# Fitting a minibinder to chorismate pyruvate-lyase

The surface covered by this binder consisted of a glutamine-rich strand, neighbouring helices, and loops bearing several histidines. It belonged to a probable chorismate pyruvate-lyase from Gammaproteobacteria. All structures and binding effects here were computed rather than measured, and may be mistaken.

Target sequence: MLKSQTHWHPAPTAKLPAELAGWLTDKGSLTLRLQQTSQQQFKVDLQQTGWQKPLPEEALKLEQPLYEHAYCREVILRDGDQARVFARTIVPRVSYQALQAHLHIHHLGNRSLGEILFTDPAIKRGPLEVASLRSGQSLFELAKHSSNELNESSIMWARRSCFYFADNSLLVCEIFLPNQDWS

Starting minibinder, 93 residues: MIKVNKKQYKKTAKLFKKYINKEIGAKELAYKFSDVEYYLDNEELQKIIYVLYLEYKKLGKEKEFLEMLKFLKEYHFGEYQFEKMLKKFKEYE

A model of the two together, with the target as the first chain:
């Protein structure tokens, strides 16, 4: 089945839902904010890792060949039983090699890679982009297993940005899962 | 039906054997498994694991092998990938 790609917009120019606008455009640490606002227990729930072809839109953003595999890491950021954010990180092979010596990326386990990248002074963050996701788009379908409450009419909002270690880029995408209070 | 990379199969088999024979602990298994993953995409890795699963099942050590995989789930596969891998194993049977 052919899935459609996401229409990404620069965060400053996008029309955003009021409830999520502060979250989608927050240049601070998403992981820290989720920890501070958790009512039960903040938890990083590892879902998938390994070498695979990224989505065409991800390869394009990273300026890597479509046929190349990259290291993929997917987690659910949870407050107790509530799945709040599905996070997907794509690391090109050259970036993985550079970061392995710096961050020991293969030892992450249940740690938040996005938070580690955000707090590291050697790593620079690129501009935020945002998008809405609907059934039939690749990112929507990748995040679908994160919530039992998704259906074909559901809308999810996502943000992404590249991170840079010297000239090596990687991509972080965070999808805000539905049916919860984001205020 | 299942073709595997011989070099990576041998490395993985040796690592799993050391763990199952209690020559190394869980921490060392998890650490060294990252070296195995580096050279394989997920499909190639799944094939090697399945071939080894069949070998340990034939040796009467299926339970020990599955317990090892459950540990690796928490550090390398994650819950979703692990469930998909087990479903694929049933399809091969």
């Amino acid at each position: 089945m052919l899935k459609s790609q996401t229409h990404w917009h620069p965060a400053p120019t996008a029309k955003l839902p009021a409830e999520l606008a502060g979250w989608l455009t927050d240049k601070g640490s998403l992981t820290l904010r989720l920890q501070q606002t958790s009512q039960q227990q903040f938890k990083v729930d590892l879902q998938q890792t390994g070498w695979q072809k990224p989505l065409p839109e991800e390869a394009l953003k990273l300026e890597q060949p479509l046929y190349e595999h990259a290291y993929c890491r997917e987690v659910i950021l949870r407050d107790g039983d509530q799945a709040r954010v599905f996070a997907r990180t794509i690391v090109p092979r050259v970036s993985y090699q550079a970061l392995q010596a710096h961050l020991h990326i293969h030892h992450l386990g249940n740690r938040s890679l996005g938070e580690i990248l955000f707090t590291d002074p050697a790593i620079k963050r690129g501009p935020l982009e945002v998008a809405s996701l609907r059934s039939g788009q690749s990112l929507f379908e990748l995040a679908k297993h994160s919530s039992n409450e998704l259906n074909e009419s559901s809308i999810m909002w996502a943000r992404r940005s590249c991170f840079y270690f010297a000239d090596n880029s990687l991509l972080v995408c965070e999808i805000f899962l539905p049916n919860q209070d984001w205020s | 039906m299942i073709k595997v990379n011989k070099k990576q199969y041998k490395k993985t088999a040796k690592l799993f054997k050391k763990y199952i024979n209690k020559e190394i602990g869980a921490k060392e298994l998890a650490y060294k498994f990252s070296d195995v993953e580096y050279y394989l995409d997920n499909e190639e890795l799944q094939k090697i694991i399945y071939v080894l699963y069949l070998e340990y099942k034939k040796l009467g050590k299926e339970k020990e092998f599955l317990e090892m995989l459950k540990f690796l789930k928490e550090y390398h596969f994650g819950e979703y990938q692990f469930e998909k891998m087990l479903k694929k194993f049933k399809e091969y049977e």

Each design was made from the current lead, meaning the best sequence so far, and compared with it.

## Helix 5, a loop and helix 4 of the binder

The verdict on E to P at position 79 was reduced predicted binding. Neither version could be placed reliably on the target, so no contacts explained the result. Proline lacks a backbone amide hydrogen and may have disturbed helix 5.

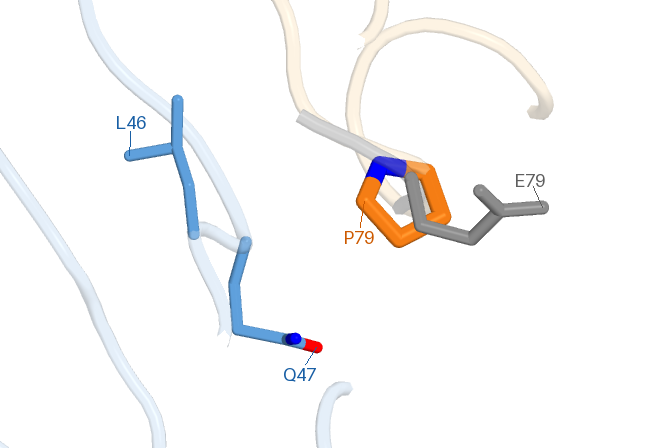
E to P at position 79 near target L46 and Q47, with the old side chain gray, the new one orange and target residues blue. Here and below, any dashes link polar atoms that lie close in one sampled model; the text counts only contacts that most of the models share.

With L to Y at position 40, modelled binding moved downward. This put a larger, aromatic side chain into a loop, but the binder's placement stayed uncertain, as did the cause.

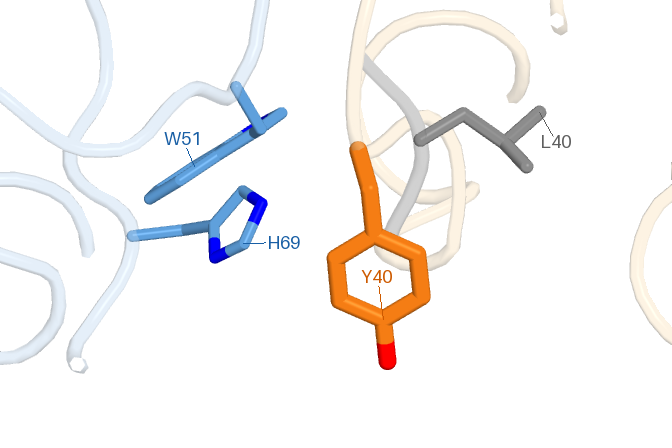
L to Y at position 40 near target W51 and H69, with the old binder laid onto the new pose.

After E to K at position 67, binding was expected to decrease. The mutation reversed a charge in helix 4, again without a dependable complex to interpret. The starting sequence remained the current lead.

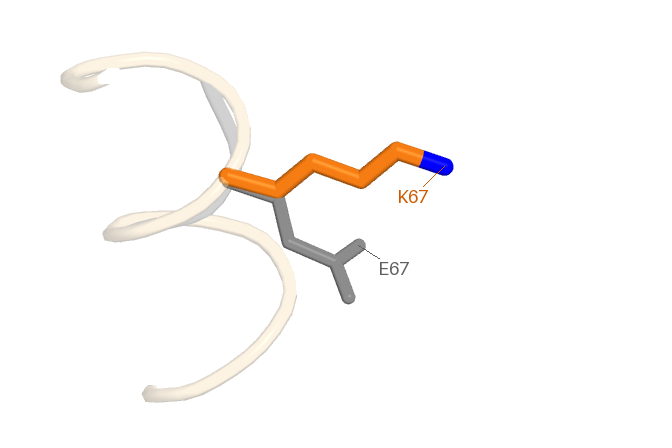
E to K at position 67, with the old binder laid onto the new pose and no target residue close enough to draw.

## The aromatic patch and the strand

A design combining Y to D at position 31, Y to F at position 38 and E to T at position 79 plausibly bound better, according to the prediction. It became the current lead, and a defined interface emerged. In binder helix 2, D31 hydrogen-bonded to target H106 and H107, while F38 rested against target W51, R93, Y96 and Q97. Binder T79 paired its backbone with that of target L46. A carboxylate can accept hydrogen bonds from histidines, and a phenyl ring suits aromatic neighbours, but no single mutation could be credited.

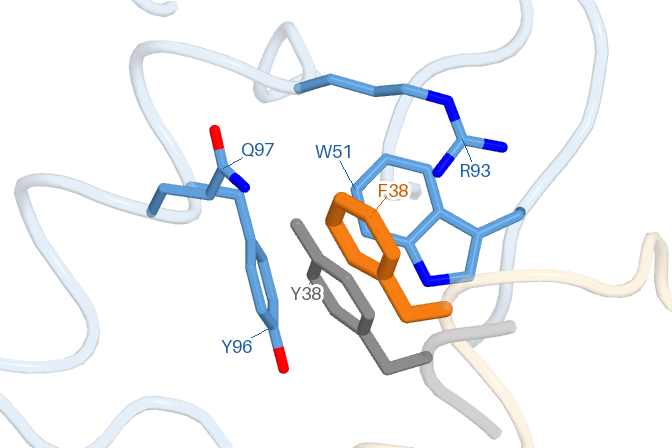
Y to F at position 38, with target W51, R93, Y96 and Q97.

For F to H at position 38 with Q to G at position 81, the computed change in binding was negligible, and the current lead stayed. The smaller, more polar H38 only grazed target W51 and Y96. G81 kept the backbone bond to target Q47 but lost glutamine's contacts with target Q48 and T49. Elsewhere, binder N42 lost its bond to target T49, and binder Y75 met target G109. The contacts did not explain why these losses cost so little.

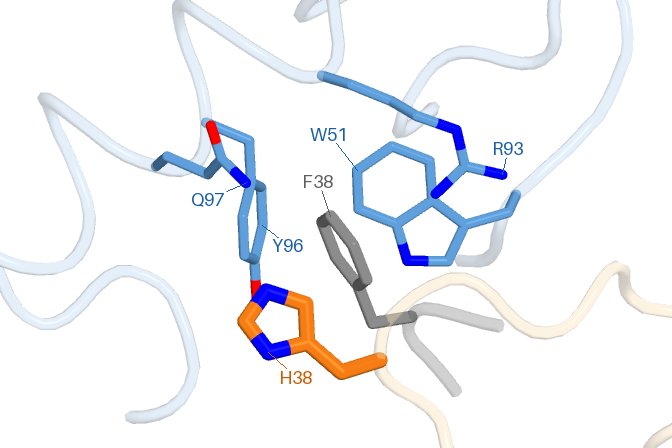
F to H at position 38, with target W51, R93, Y96 and Q97.

Given S to A at position 34 and Y to R at position 80, the binder was predicted to hold much like the current lead, which was retained. Alanine lay against target H106 as serine had. R80 kept tyrosine's contacts with target Q47, gave up target H145, and gained a hydrogen bond to target Q48 and a salt bridge with target E74. Polar contacts may have compensated for lost aromatic packing.

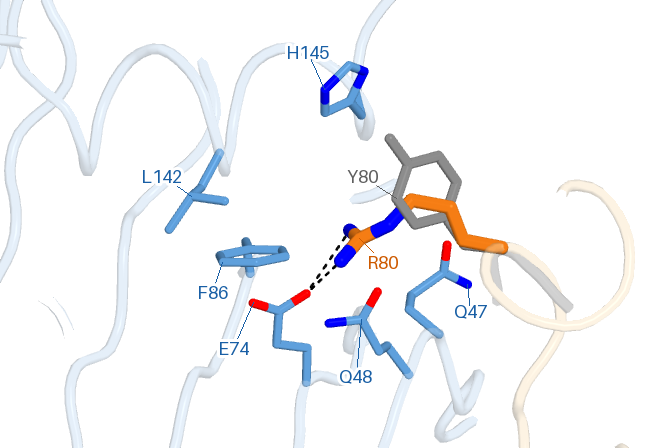
Y to R at position 80, with target residues including Q47, Q48, E74 and H145.

The verdict on S to A at position 34 alone was essentially unchanged predicted binding, and it was set aside. Both side chains touched target H106, suggesting that the hydroxyl added little.

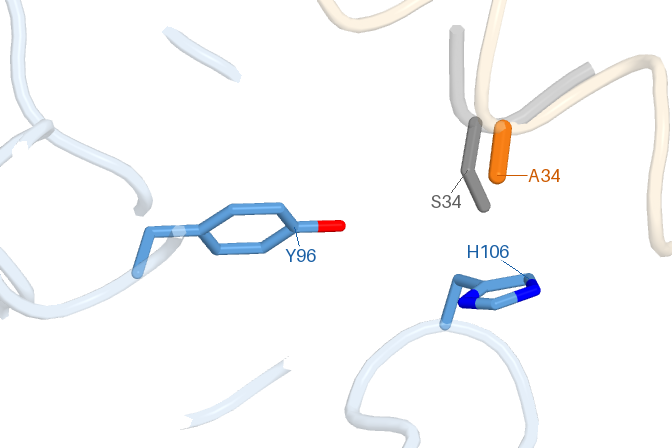
S to A at position 34, with target Y96 and H106.

With L to Y at position 40 and Y to R at position 80, modelled binding fell below that of the current lead. Binder L40 had brushed target W51, and Y80 had lain against target Q47 and H145; now the binder had no reliable placement. Suspicion fell on the bulky Y40, since it had fared poorly before and R80 had been tolerated, though this design did not separate them.

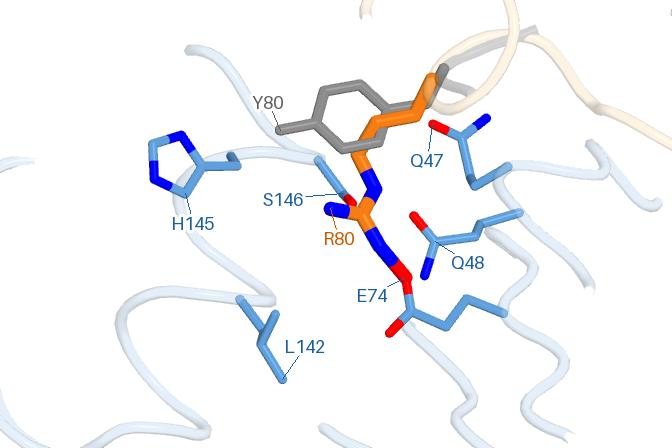
Y to R at position 80, with target residues including Q47, Q48, E74 and H145.

## Helix 2 and the target's histidines

After A to I at position 30, binding was expected to increase greatly, and this design became the current lead. Isoleucine, like alanine, only skimmed target H106, so direct contact did not explain the gain. Elsewhere, binder Y75 settled against target G109 and binder F77 formed a backbone bond with target Q48, while binder N42 and Q81 lost bonds to target T49. The larger side chain may have altered how the helices sat.

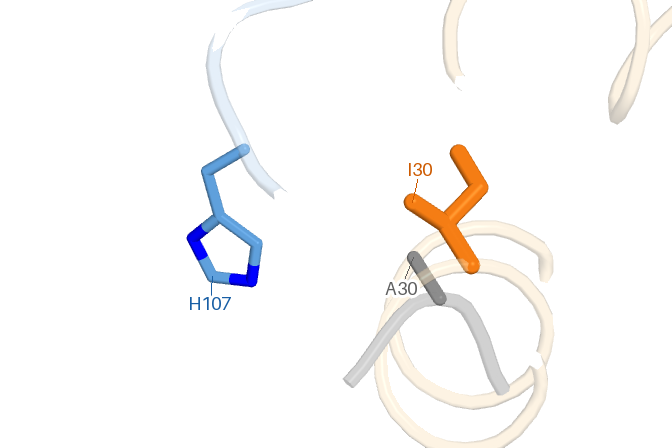
A to I at position 30, with target H107.

Carrying S to A at position 34 and L to I at position 40, the binder plausibly bound better in the model, and both mutations were kept. Position 34 still leaned on target H106, and position 40 still hardly reached target W51. Binder N42 regained contact with target G50, while binder D41 lost a hydrogen bond to target H69. Alanine's earlier neutrality hinted at a role for I40, but that mutation was never tested alone.

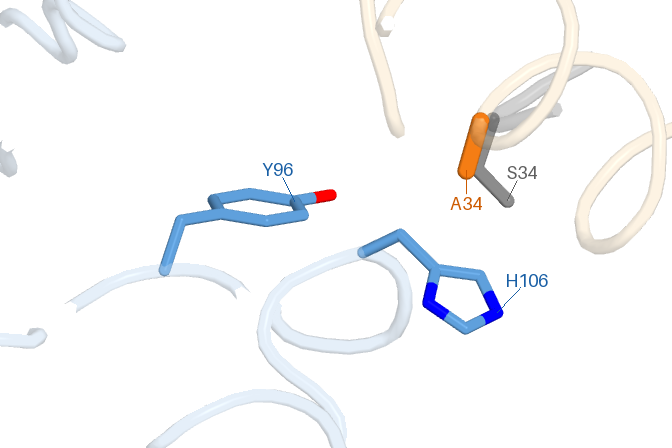
S to A at position 34, with target Y96 and H106.

For I to Y at position 30, F to Y at position 38 and G to T at position 78, the computed change was a large decrease in binding. No trustworthy complex remained. Previously, F38 had nestled into the target's aromatic patch, I30 had grazed target H106 and H107, and G78 had skirted target L46 to Q48. Each mutation added bulk, so crowding was possible, but the blame could not be assigned.

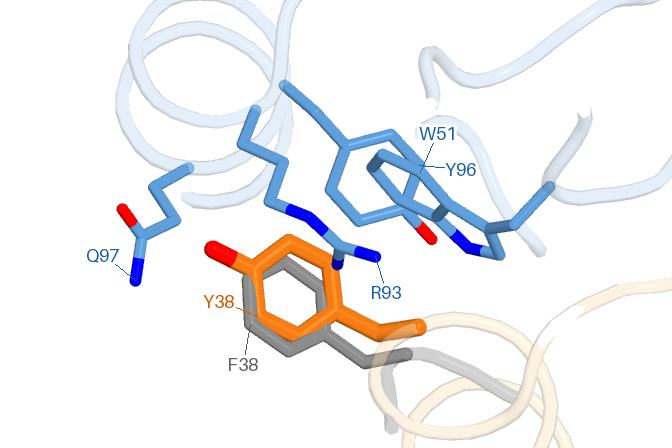
F to Y at position 38 near target W51, R93, Y96 and Q97, with the variant laid onto the earlier pose.

## Along the target strand

Given L to K at position 45, the binder was predicted to hold more tightly, and it became the current lead. Leucine, in helix 3, had made no lasting target contact, whereas lysine hydrogen-bonded to the backbone of target T49. Its long, amine-tipped side chain probably supplied a donor that the strand could use. Binder N42 and F77 also gained bonds to that backbone, although some contacts with target Q47, Q48 and R93 were lost.

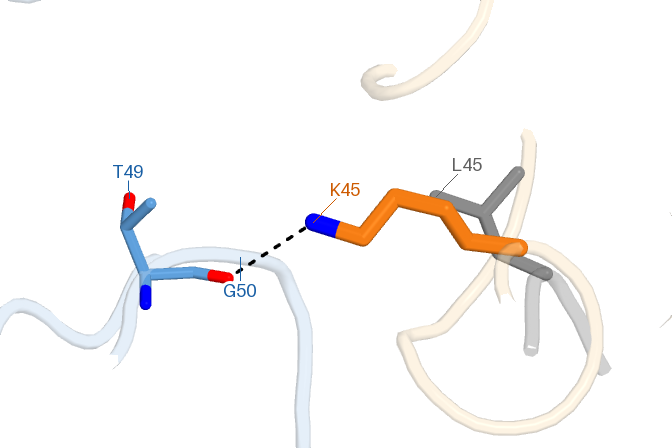
L to K at position 45, with target T49 and G50.

The verdict on T to E at position 79 was about the same predicted binding, so threonine stayed. Glutamate lost the hydrogen bond to target D45 but preserved backbone pairing with target L46, suggesting that the bond to D45 was dispensable.

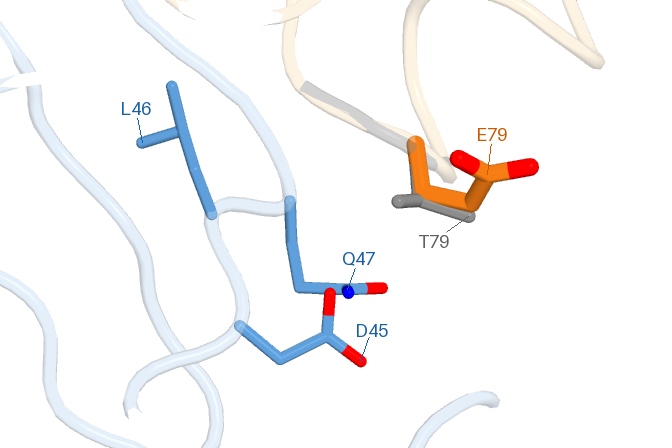
T to E at position 79, with target D45, L46 and Q47.

With N to E at position 42 and Y to D at position 80, modelled binding moved sharply downward. E42 retained the backbone bond to target W51 but lost asparagine's contacts with target T49 and G50. D80 lost the backbone bond to target Q47 and the packing against target H145. Binder K45, E74 and F77 also lost hydrogen bonds. Charged carboxylates can replace neither an amide donor nor an aromatic face, so either mutation could have contributed.

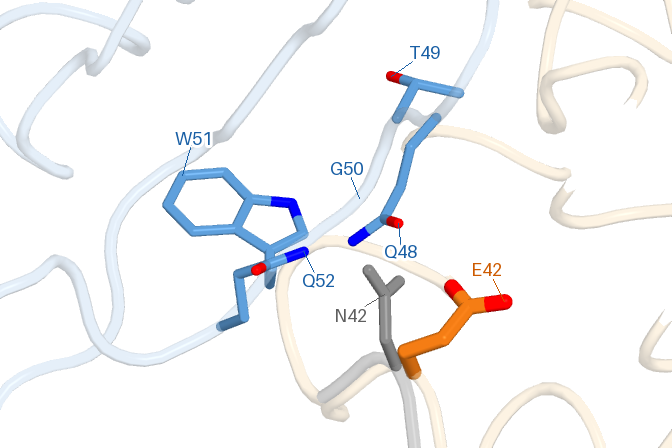
N to E at position 42, with target Q48, T49, G50, W51 and Q52.

After T to M at position 79, binding was expected to fall far below that of the current lead. Threonine had bonded to target D45 and L46; with methionine, the binder could not be positioned with confidence. Since glutamate had been tolerated, neither length nor the lost D45 bond seemed a sufficient cause. The site may prefer polar side chains.

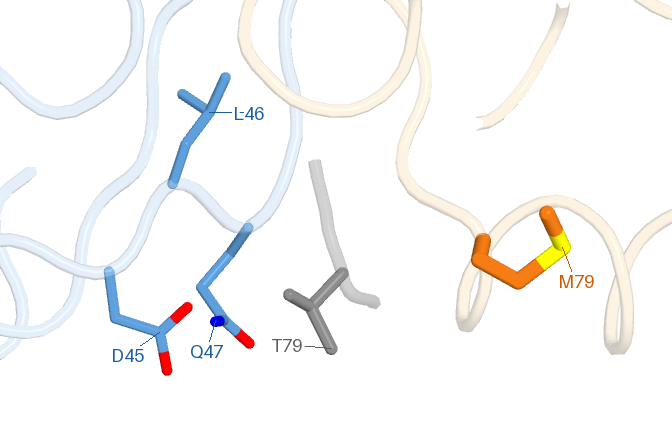
T to M at position 79 near target D45, L46 and Q47, with the variant laid onto the earlier pose.

## The whole interface

The best design was the one that introduced K45, and its predicted binding was far better than at the start. It also carried I30, D31, A34, F38, I40 and T79.

Final sequence: MIKVNKKQYKKTAKLFKKYINKEIGAKELIDKFADVEFYIDNEEKQKIIYVLYLEYKKLGKEKEFLEMLKFLKEYHFGTYQFEKMLKKFKEYE

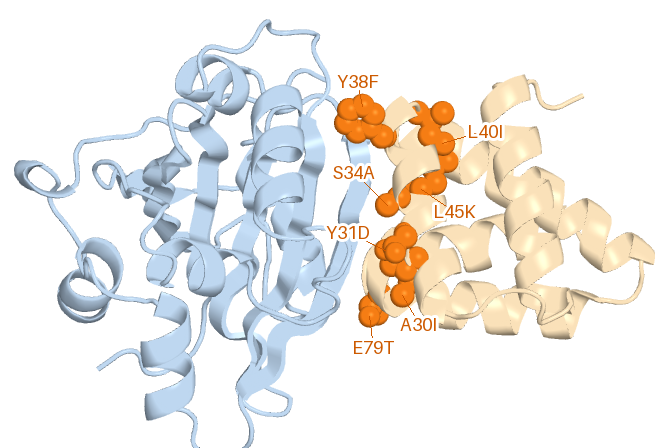
The final complex, with the target pale blue, the binder pale orange and side chains that differ from the start as orange spheres.

The predictions favored a binder that satisfied the backbone of the target strand from L46 to W51. Binder N42, F77, T79, Y80 and Q81 paired with it through their own backbones, while the side chains of N42 and K45 donated hydrogen bonds. Around target H106 and H107, the favored design offered an acceptor at position 31, a small residue at 34 and an aromatic ring at 75, with isoleucine preferred over alanine at 30. Binder F38 covered the aromatic patch, although histidine was tolerated in one combination. Binder D41 and E74 added hydrogen bonds to target H69 and N110, respectively.

The predictions favored threonine or glutamate at position 79, and disfavored proline or methionine there, tyrosine at 40 and, in the starting sequence, lysine at 67. They also argued against acids at 42 and 80 together, and against enlarging positions 30, 38 and 78 at once.